# Mutating a minibinder against a bacterial HPt domain-containing protein

Target, a bacterial HPt domain-containing protein: MVEEWMAGNGPRYQFDPAALERNLSGFDDAARRAMLDDLVDELRDRAEAITVAAGAGDREALALEAYALRSCAAICGARALIDLAESLGDKGGSRPGRPQELAKVARARVAETVRALELWRSGETERRPEEEC

Starting minibinder: MEERKEELEARKRELRKMITDVVDEIEEILEEIERVPGEGDEELRRELEERLAELREYFQELMEVRKALRELQ

A model of the two together, with the target as the first chain:
């Protein structure tokens, strides 16, 4: 996979606009906006659920919520979140950190991806400054 | 009420699995197209469009299921 050259703080690491546009293609602007809002909400909900599961020591719930995070991250091509979700939900969580440490990283990564998505969405509509009331 | 919540939770898990699988398939198709750009990839592009249509339907349904579950809370 050639995305390793993008592993830093590049856009593909936080989310991949080409993947997101492709995955949402075929919807009109209103539907795309609604789906993007829903995606952002799901990402936030999954980060919260992961935090709760990690705090409760509920390994089974943590794995389920991590899998749910991966599915959302895949829609927008958020490589950092995909990698993190696989670490959280799998015995591949061989990192020395505790589940609570990984949950904190997940919250931070989700916040970064959400911010990037919102900036990207703002850039798509920036050419029309008068539409806001 | 309990049966509806259980049905929605099960459907949510099923949709997440279908979404993950279809996105993985989409990525595989895109990698194949990238390996040999422009050569005999018409069928791959048709498959891609079909997978994208499926993804959109699954995601829309997932969001509806999520909304219904929140209303039961």
């Amino acid at each position: 996979m050639v995305e390793e050259w993008m592993a830093g703080n590049g856009p593909r690491y936080q989310f991949d606009p080409a993947a997101l546009e492709r995955n949402l293609s075929g919807f009109d602007d209103a539907a795309r906006r609604a789906m993007l809002d829903d995606l952002v909400d799901e990402l936030r909900d999954r980060a919260e659920a992961i935090t709760v599961a990690a705090g409760a020591g509920d390994r089974e719930a943590l794995a389920l919520e991590a899998y749910a995070l991966r599915s959302c991250a895949a829609i927008c091509g958020a490589r950092a979140l995909i990698d993190l979700a696989e670490s959280l939900g799998d015995k591949g969580g061989s990192r020395p950190g505790r589940p609570q440490e990984l949950a904190k990283v997940a919250r931070a990564r989700v916040a970064e991806t959400v911010r990037a998505l919102e900036l990207w969405r703002s850039g798509e509509t920036e050419r029309r400054p008068e539409e806001e009331c | 009420m309990e049966e509806r919540k259980e049905e929605l939770e099960a459907r949510k898990r099923e949709l997440r699995k279908m979404i993950t699988d279809v996105v993985d398939e989409i990525e595989e198709i895109l990698e194949e197209i990238e390996r040999v750009p422009g050569e005999g990839d018409e069928e791959l592009r048709r498959e891609l469009e079909e997978r994208l249509a499926e993804l959109r339907e699954y995601f829309q349904e997932l969001m509806e299921v999520r909304k219904a579950l929140r209303e039961l809370q």

Every structure and binding outcome described here is a computational prediction, not a measurement.

1. What does T to L at binder position 20 do? Predicted affinity increases. In the first helix, T20 rests against target Y67, whereas L20 also reaches target R70 and S71. The longer, nonpolar side chain probably covers this patch better, outweighing the loss of a salt bridge between binder D24 and target R70. This design becomes the current lead.

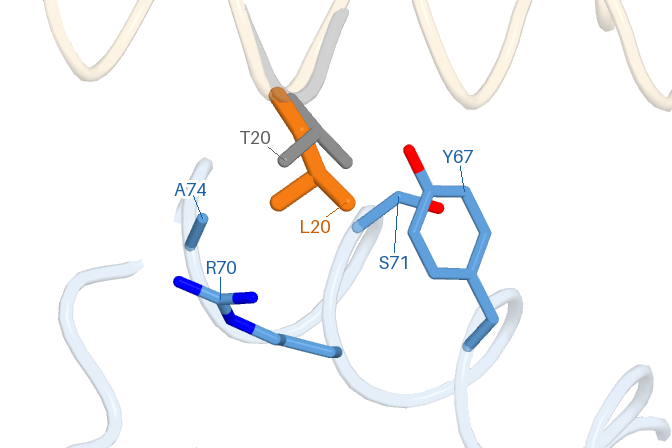
T to L at binder position 20 beside target Y67, R70, S71 and A74, with the old side chain gray, the new one orange and target residues blue. Throughout, dashed lines are the polar contacts of just the one model drawn; the discussion ignores those that don't recur across predictions.

2. How does the current lead respond to K to N at position 17? Predicted binding is weaker. Either residue only grazes target Y67, and farther along the first helix binder I26 loses contact with target R22. The local contacts do not explain the result, though asparagine generally suits a helix less well than lysine. K17 stays.

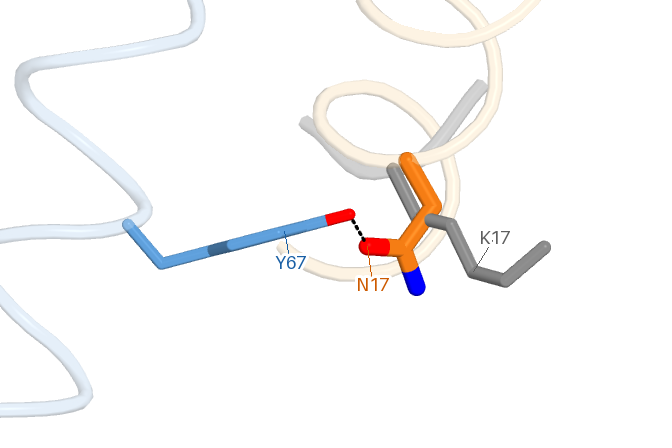
K to N at binder position 17, near target Y67.

3. What follows from F to R at position 59? Predicted affinity decreases sharply. From the second helix, F59 lies against target M35, D38, L39 and I75, a mostly nonpolar patch. With R59, the binder has no reliable predicted placement, so new contacts cannot be read. Burying a charge among these side chains is probably costly, even with an acid nearby. F59 is retained.

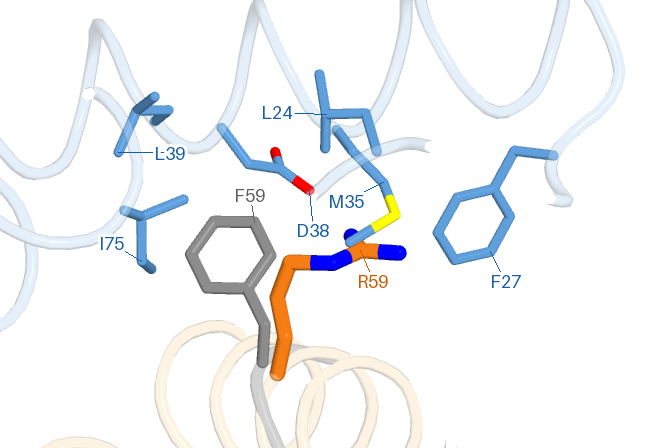
F to R at binder position 59, overlaid on the earlier design's pose, with target L24, F27, M35, D38, L39 and I75.

4. What is the effect of R to F at position 66? The design has weaker predicted binding. Binder R66, in the second helix, forms salt bridges with target E42 and D45. F66 still touches E42 but cannot pair with either acid, which suggests that this site rewards a polar partner over bulk alone. The mutation is dropped.

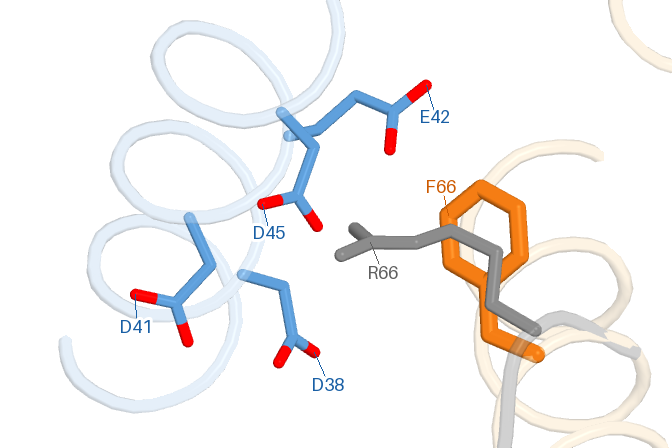
R to F at binder position 66, facing target D38, D41, E42 and D45.

5. What happens with F to W at position 59 together with R to N at position 70? Predicted affinity is about the same. Binder W59 meets the same target residues as F59, namely M35, D38, L39 and I75. Binder R70 had a salt bridge to target D45, while N70 makes no lasting contact. Both mutations may be tolerated, or one may offset the other. Neither is carried forward.

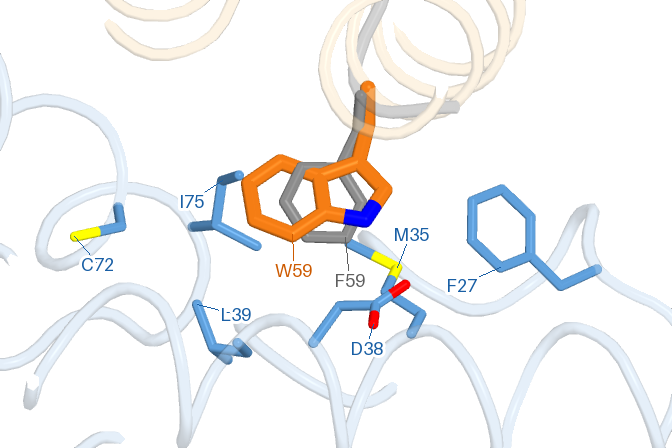
F to W at binder position 59, among target F27, M35, D38, L39, C72 and I75.

6. How does a design with L to F at position 20 and M to H at position 63 fare? Its predicted binding is much weaker. Binder F20 touches target Y67, R70 and S71, as L20 does, and H63 replaces methionine's packing on target D38 with a hydrogen bond. Binder R16 loses target S71, and binder F59 loses target L39. The rigid rings may seat the helices less well, but the cost cannot be assigned to either one. The current lead stands.

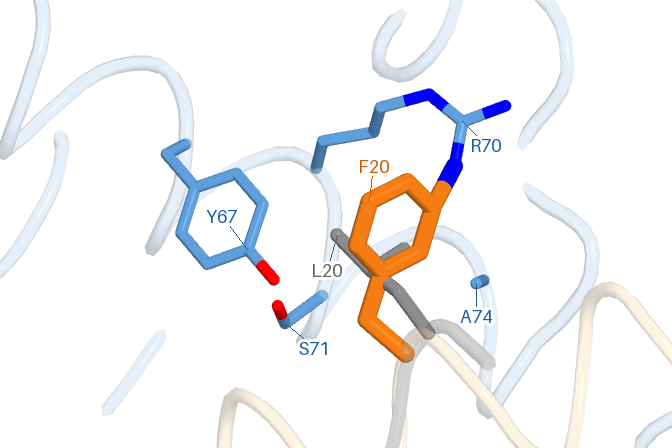
L to F at binder position 20, beside target Y67, R70, S71 and A74.

7. What comes of R to D at position 16 with R to K at position 70? Predicted affinity increases greatly. Binder R16 paired with target E42 and touched A68 and S71, but also sat near the positive target R46. The shorter D16 fits against target Y67, A68 and S71 and forms a hydrogen bond with S71. Binder K12 takes over the salt bridge to E42, along with the proximity to R46, while binder K70 preserves the bridge to target D45. Binder F59 gains target L24 and loses D38. The rearrangement around position 16 is a plausible explanation, although the mutations are not tested separately. Both enter the current lead.

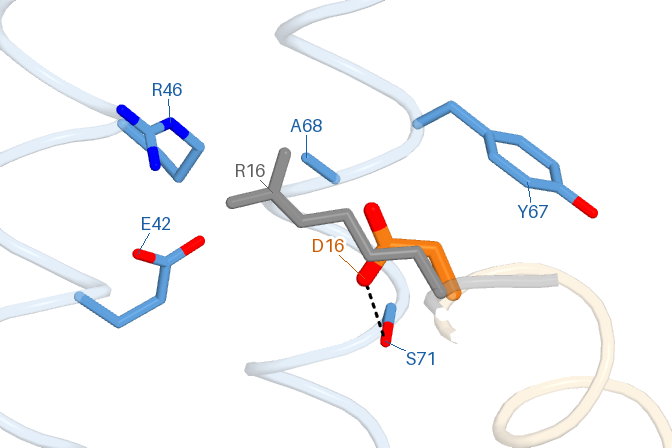
R to D at binder position 16, with target E42, R46, Y67, A68 and S71.

8. What do I to R at position 19 and M to G at position 63 do together? Predicted affinity decreases. Binder I19 packs against target I75. R19 keeps that contact and adds a salt bridge to target E42, a hydrogen bond to S71 and packing on C72. However, binder G63 loses methionine's contact with target D38, and binder K12 and R66 lose their bridges to E42. The new arginine may simply displace existing partners, and glycine may loosen the second helix. Both mutations are set aside.

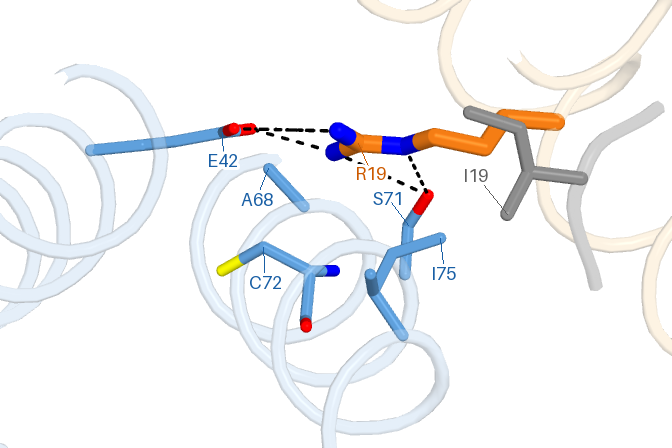
I to R at binder position 19, with target E42, A68, S71, C72 and I75.

9. What does E to A at position 39 do? Predicted binding is essentially unchanged. This position lies in the loop between the binder's helices, and neither residue makes steady contact with the target, so the charge probably matters little to the interface. The current lead keeps E39.

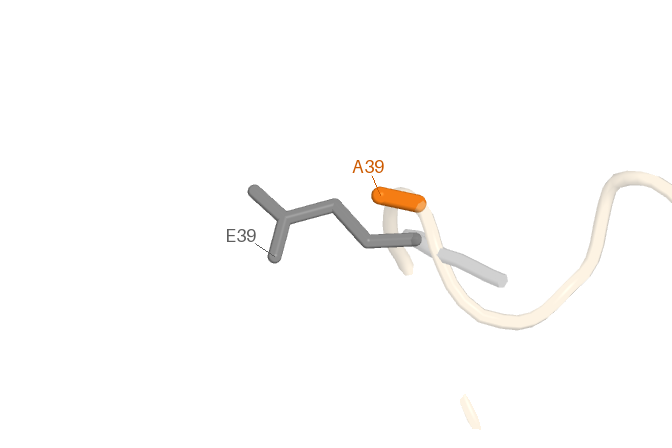
E to A at binder position 39, with no target residue close enough to draw.

10. How does L to V at position 30 affect the design? Predicted affinity holds about level. Late in the first helix, either side chain packs against target R22, and with V30, binder I26 touches R22 as well. The smaller nonpolar residue seems adequate here, but the current lead is not replaced.

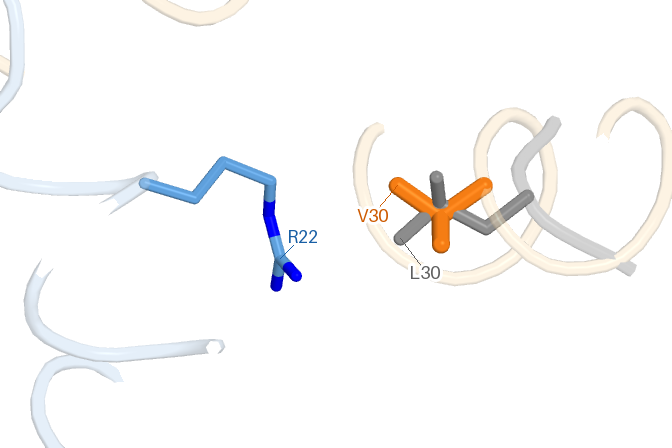
L to V at binder position 30, next to target R22.

11. What results from K to L at position 12 plus L to F at position 52? Predicted binding becomes weaker. Binder L12 gives up lysine's salt bridge to target E42 and touches target L64 instead. In the second helix, L52 rested on target R22, whereas F52 lies against target N23, S25, G26 and F27. The whole binder shifts, and its D16 loses packing on target A68 and S71. The new contacts appear not to repay that disruption, whichever mutation causes it. Neither is kept.

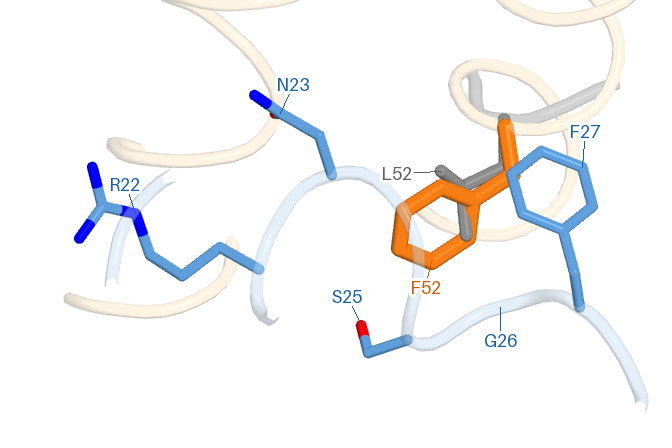
L to F at binder position 52, with the old binder overlaid on the new pose, near target R22, N23, S25, G26 and F27.

12. What about R to A at position 56 combined with R to H at position 66? There is little change in predicted affinity. Binder A56 loses arginine's hydrogen bond to target S25 but still lies against the target loop at G26 and F27. Binder H66 replaces the salt bridges to target E42 and D45 with hydrogen bonds. Unlike the phenylalanine of design 4, histidine offers these acids a polar partner, which may be why it is tolerated in this pair. The current lead remains as it is.

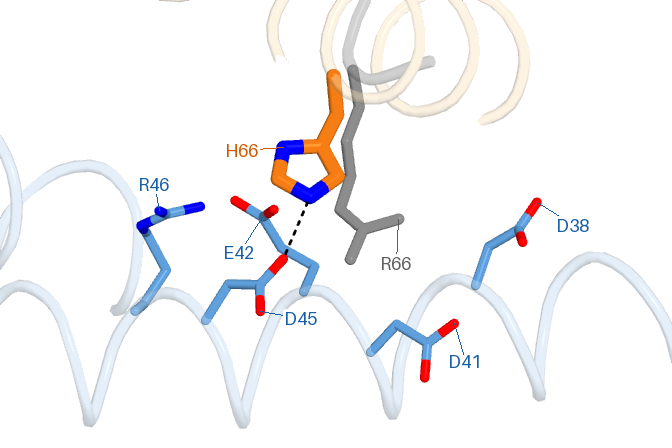
R to H at binder position 66, facing target D38, D41, E42, D45 and R46.

13. What happens when L to V at position 30 accompanies R to A at position 56? Predicted binding is stronger. Binder V30 stays on target R22, and A56 stays on target G26 and F27 without the hydrogen bond to S25. Elsewhere, binder I26 gains target R22, F59 gains target F27, and M63 replaces binder Q60 on target M35. V30 alone was neutral in design 10, so A56 appears to help in its company, perhaps by letting the second helix settle against the loop. Both mutations join the current lead.

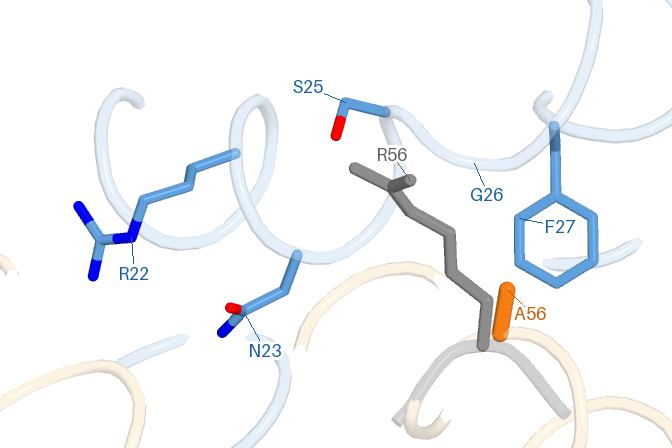
R to A at binder position 56, near target R22, N23, S25, G26 and F27.

14. What is the result of P to A at position 37 with L to Q at position 52? Predicted affinity stays much the same. Binder position 37, in the loop, has no stable target contact with either residue. Binder Q52 exchanges leucine's packing on target R22 for hydrogen bonds to the R22 backbone and to S25, apparently an even trade. Neither mutation is adopted.

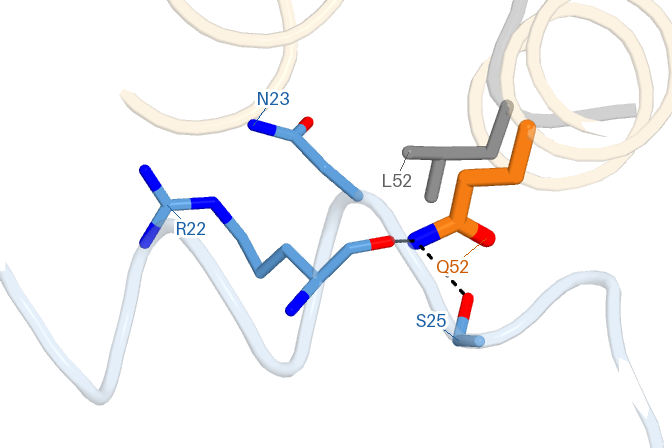
L to Q at binder position 52, beside target R22, N23 and S25.

15. How do K to Q at position 12 and F to L at position 59 play out? Predicted binding is comparable to that of the current lead. Binder Q12 loses the salt bridge to target E42 but also escapes the like charge of target R46, effects that may cancel. Binder L59 keeps target F27, M35 and I75 while losing L24 and L39, so a smaller nonpolar residue seems workable in this pair. K12 and F59 remain.

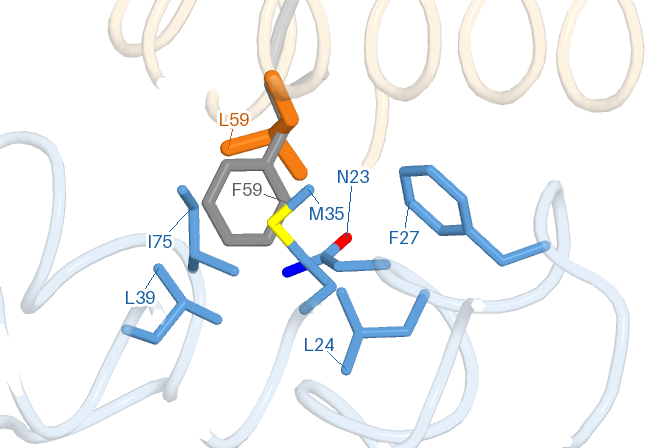
F to L at binder position 59, with target N23, L24, F27, M35, L39 and I75.

16. What do L to H at position 52 and F to W at position 59 bring? Predicted affinity decreases. Binder H52 trades packing on target R22 for a hydrogen bond to its backbone and contact with S25 and G26. Binder W59 keeps target M35, L39 and I75 but moves from L24 and F27 toward D38 and E42. Binder A56 loses target G26, and M63 loses target M35 and E42. The larger rings may disturb the second helix's fit, but W59 was tolerated in design 5 and cannot be blamed alone. The pair is discarded.

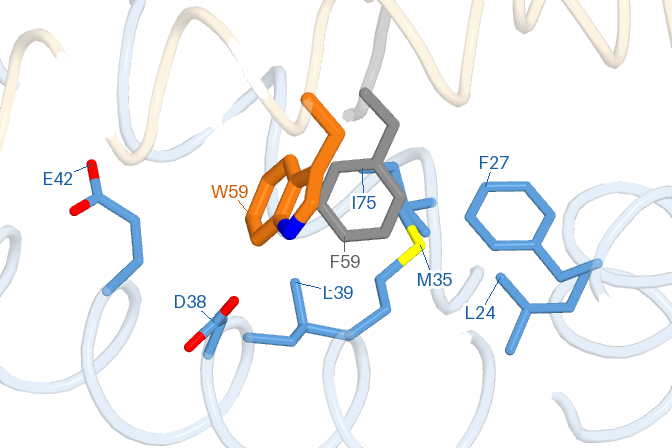
F to W at binder position 59, with target L24, F27, M35, D38, L39, E42 and I75.

Design 13 is the best overall, with much stronger predicted binding than the starting design and a confidently modelled interface. It carries R to D at position 16, T to L at position 20, L to V at position 30, R to A at position 56 and R to K at position 70.

Final minibinder: MEERKEELEARKRELDKMILDVVDEIEEIVEEIERVPGEGDEELRRELEERLAELAEYFQELMEVRKALKELQ

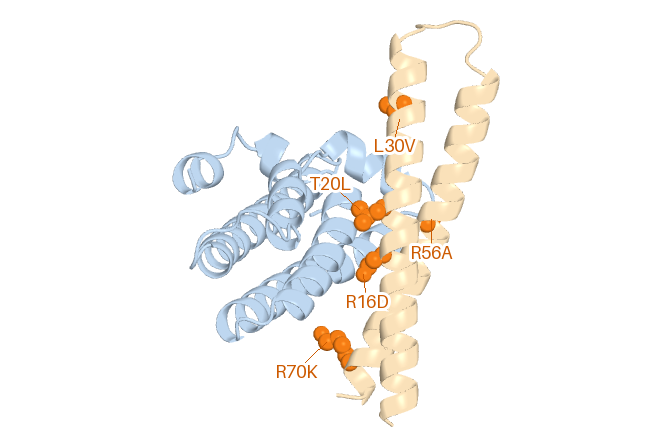
The final complex, with the target pale blue, the binder pale orange and the side chains that differ from the start as orange spheres.

For this target, the predictions favor a nonpolar center. Binder position 59 needs a hydrophobic side chain against target L24, F27, M35, L39 and I75, with phenylalanine retained and leucine or tryptophan tolerated in some combinations. Binder I19, V23 and M63 extend this packing. Along target Y67 to S71, the predictions favor leucine at binder position 20, and the best design places a short, hydrogen-bonding aspartate at 16. The target's acidic E42 and D45 suit a positive or hydrogen-bonding residue at binder position 66, flanked in the best design by K12 and K70. Near target R22 and the G26–F27 loop, compact V30 and A56 are favored together.

The predictions argue against arginine at binder position 59, phenylalanine at 66 and asparagine at 17. Rings at 20, 52 or 63, glycine at 63 and arginine at 19 also call for caution, though each appears only in a pair of mutations with weaker predicted binding.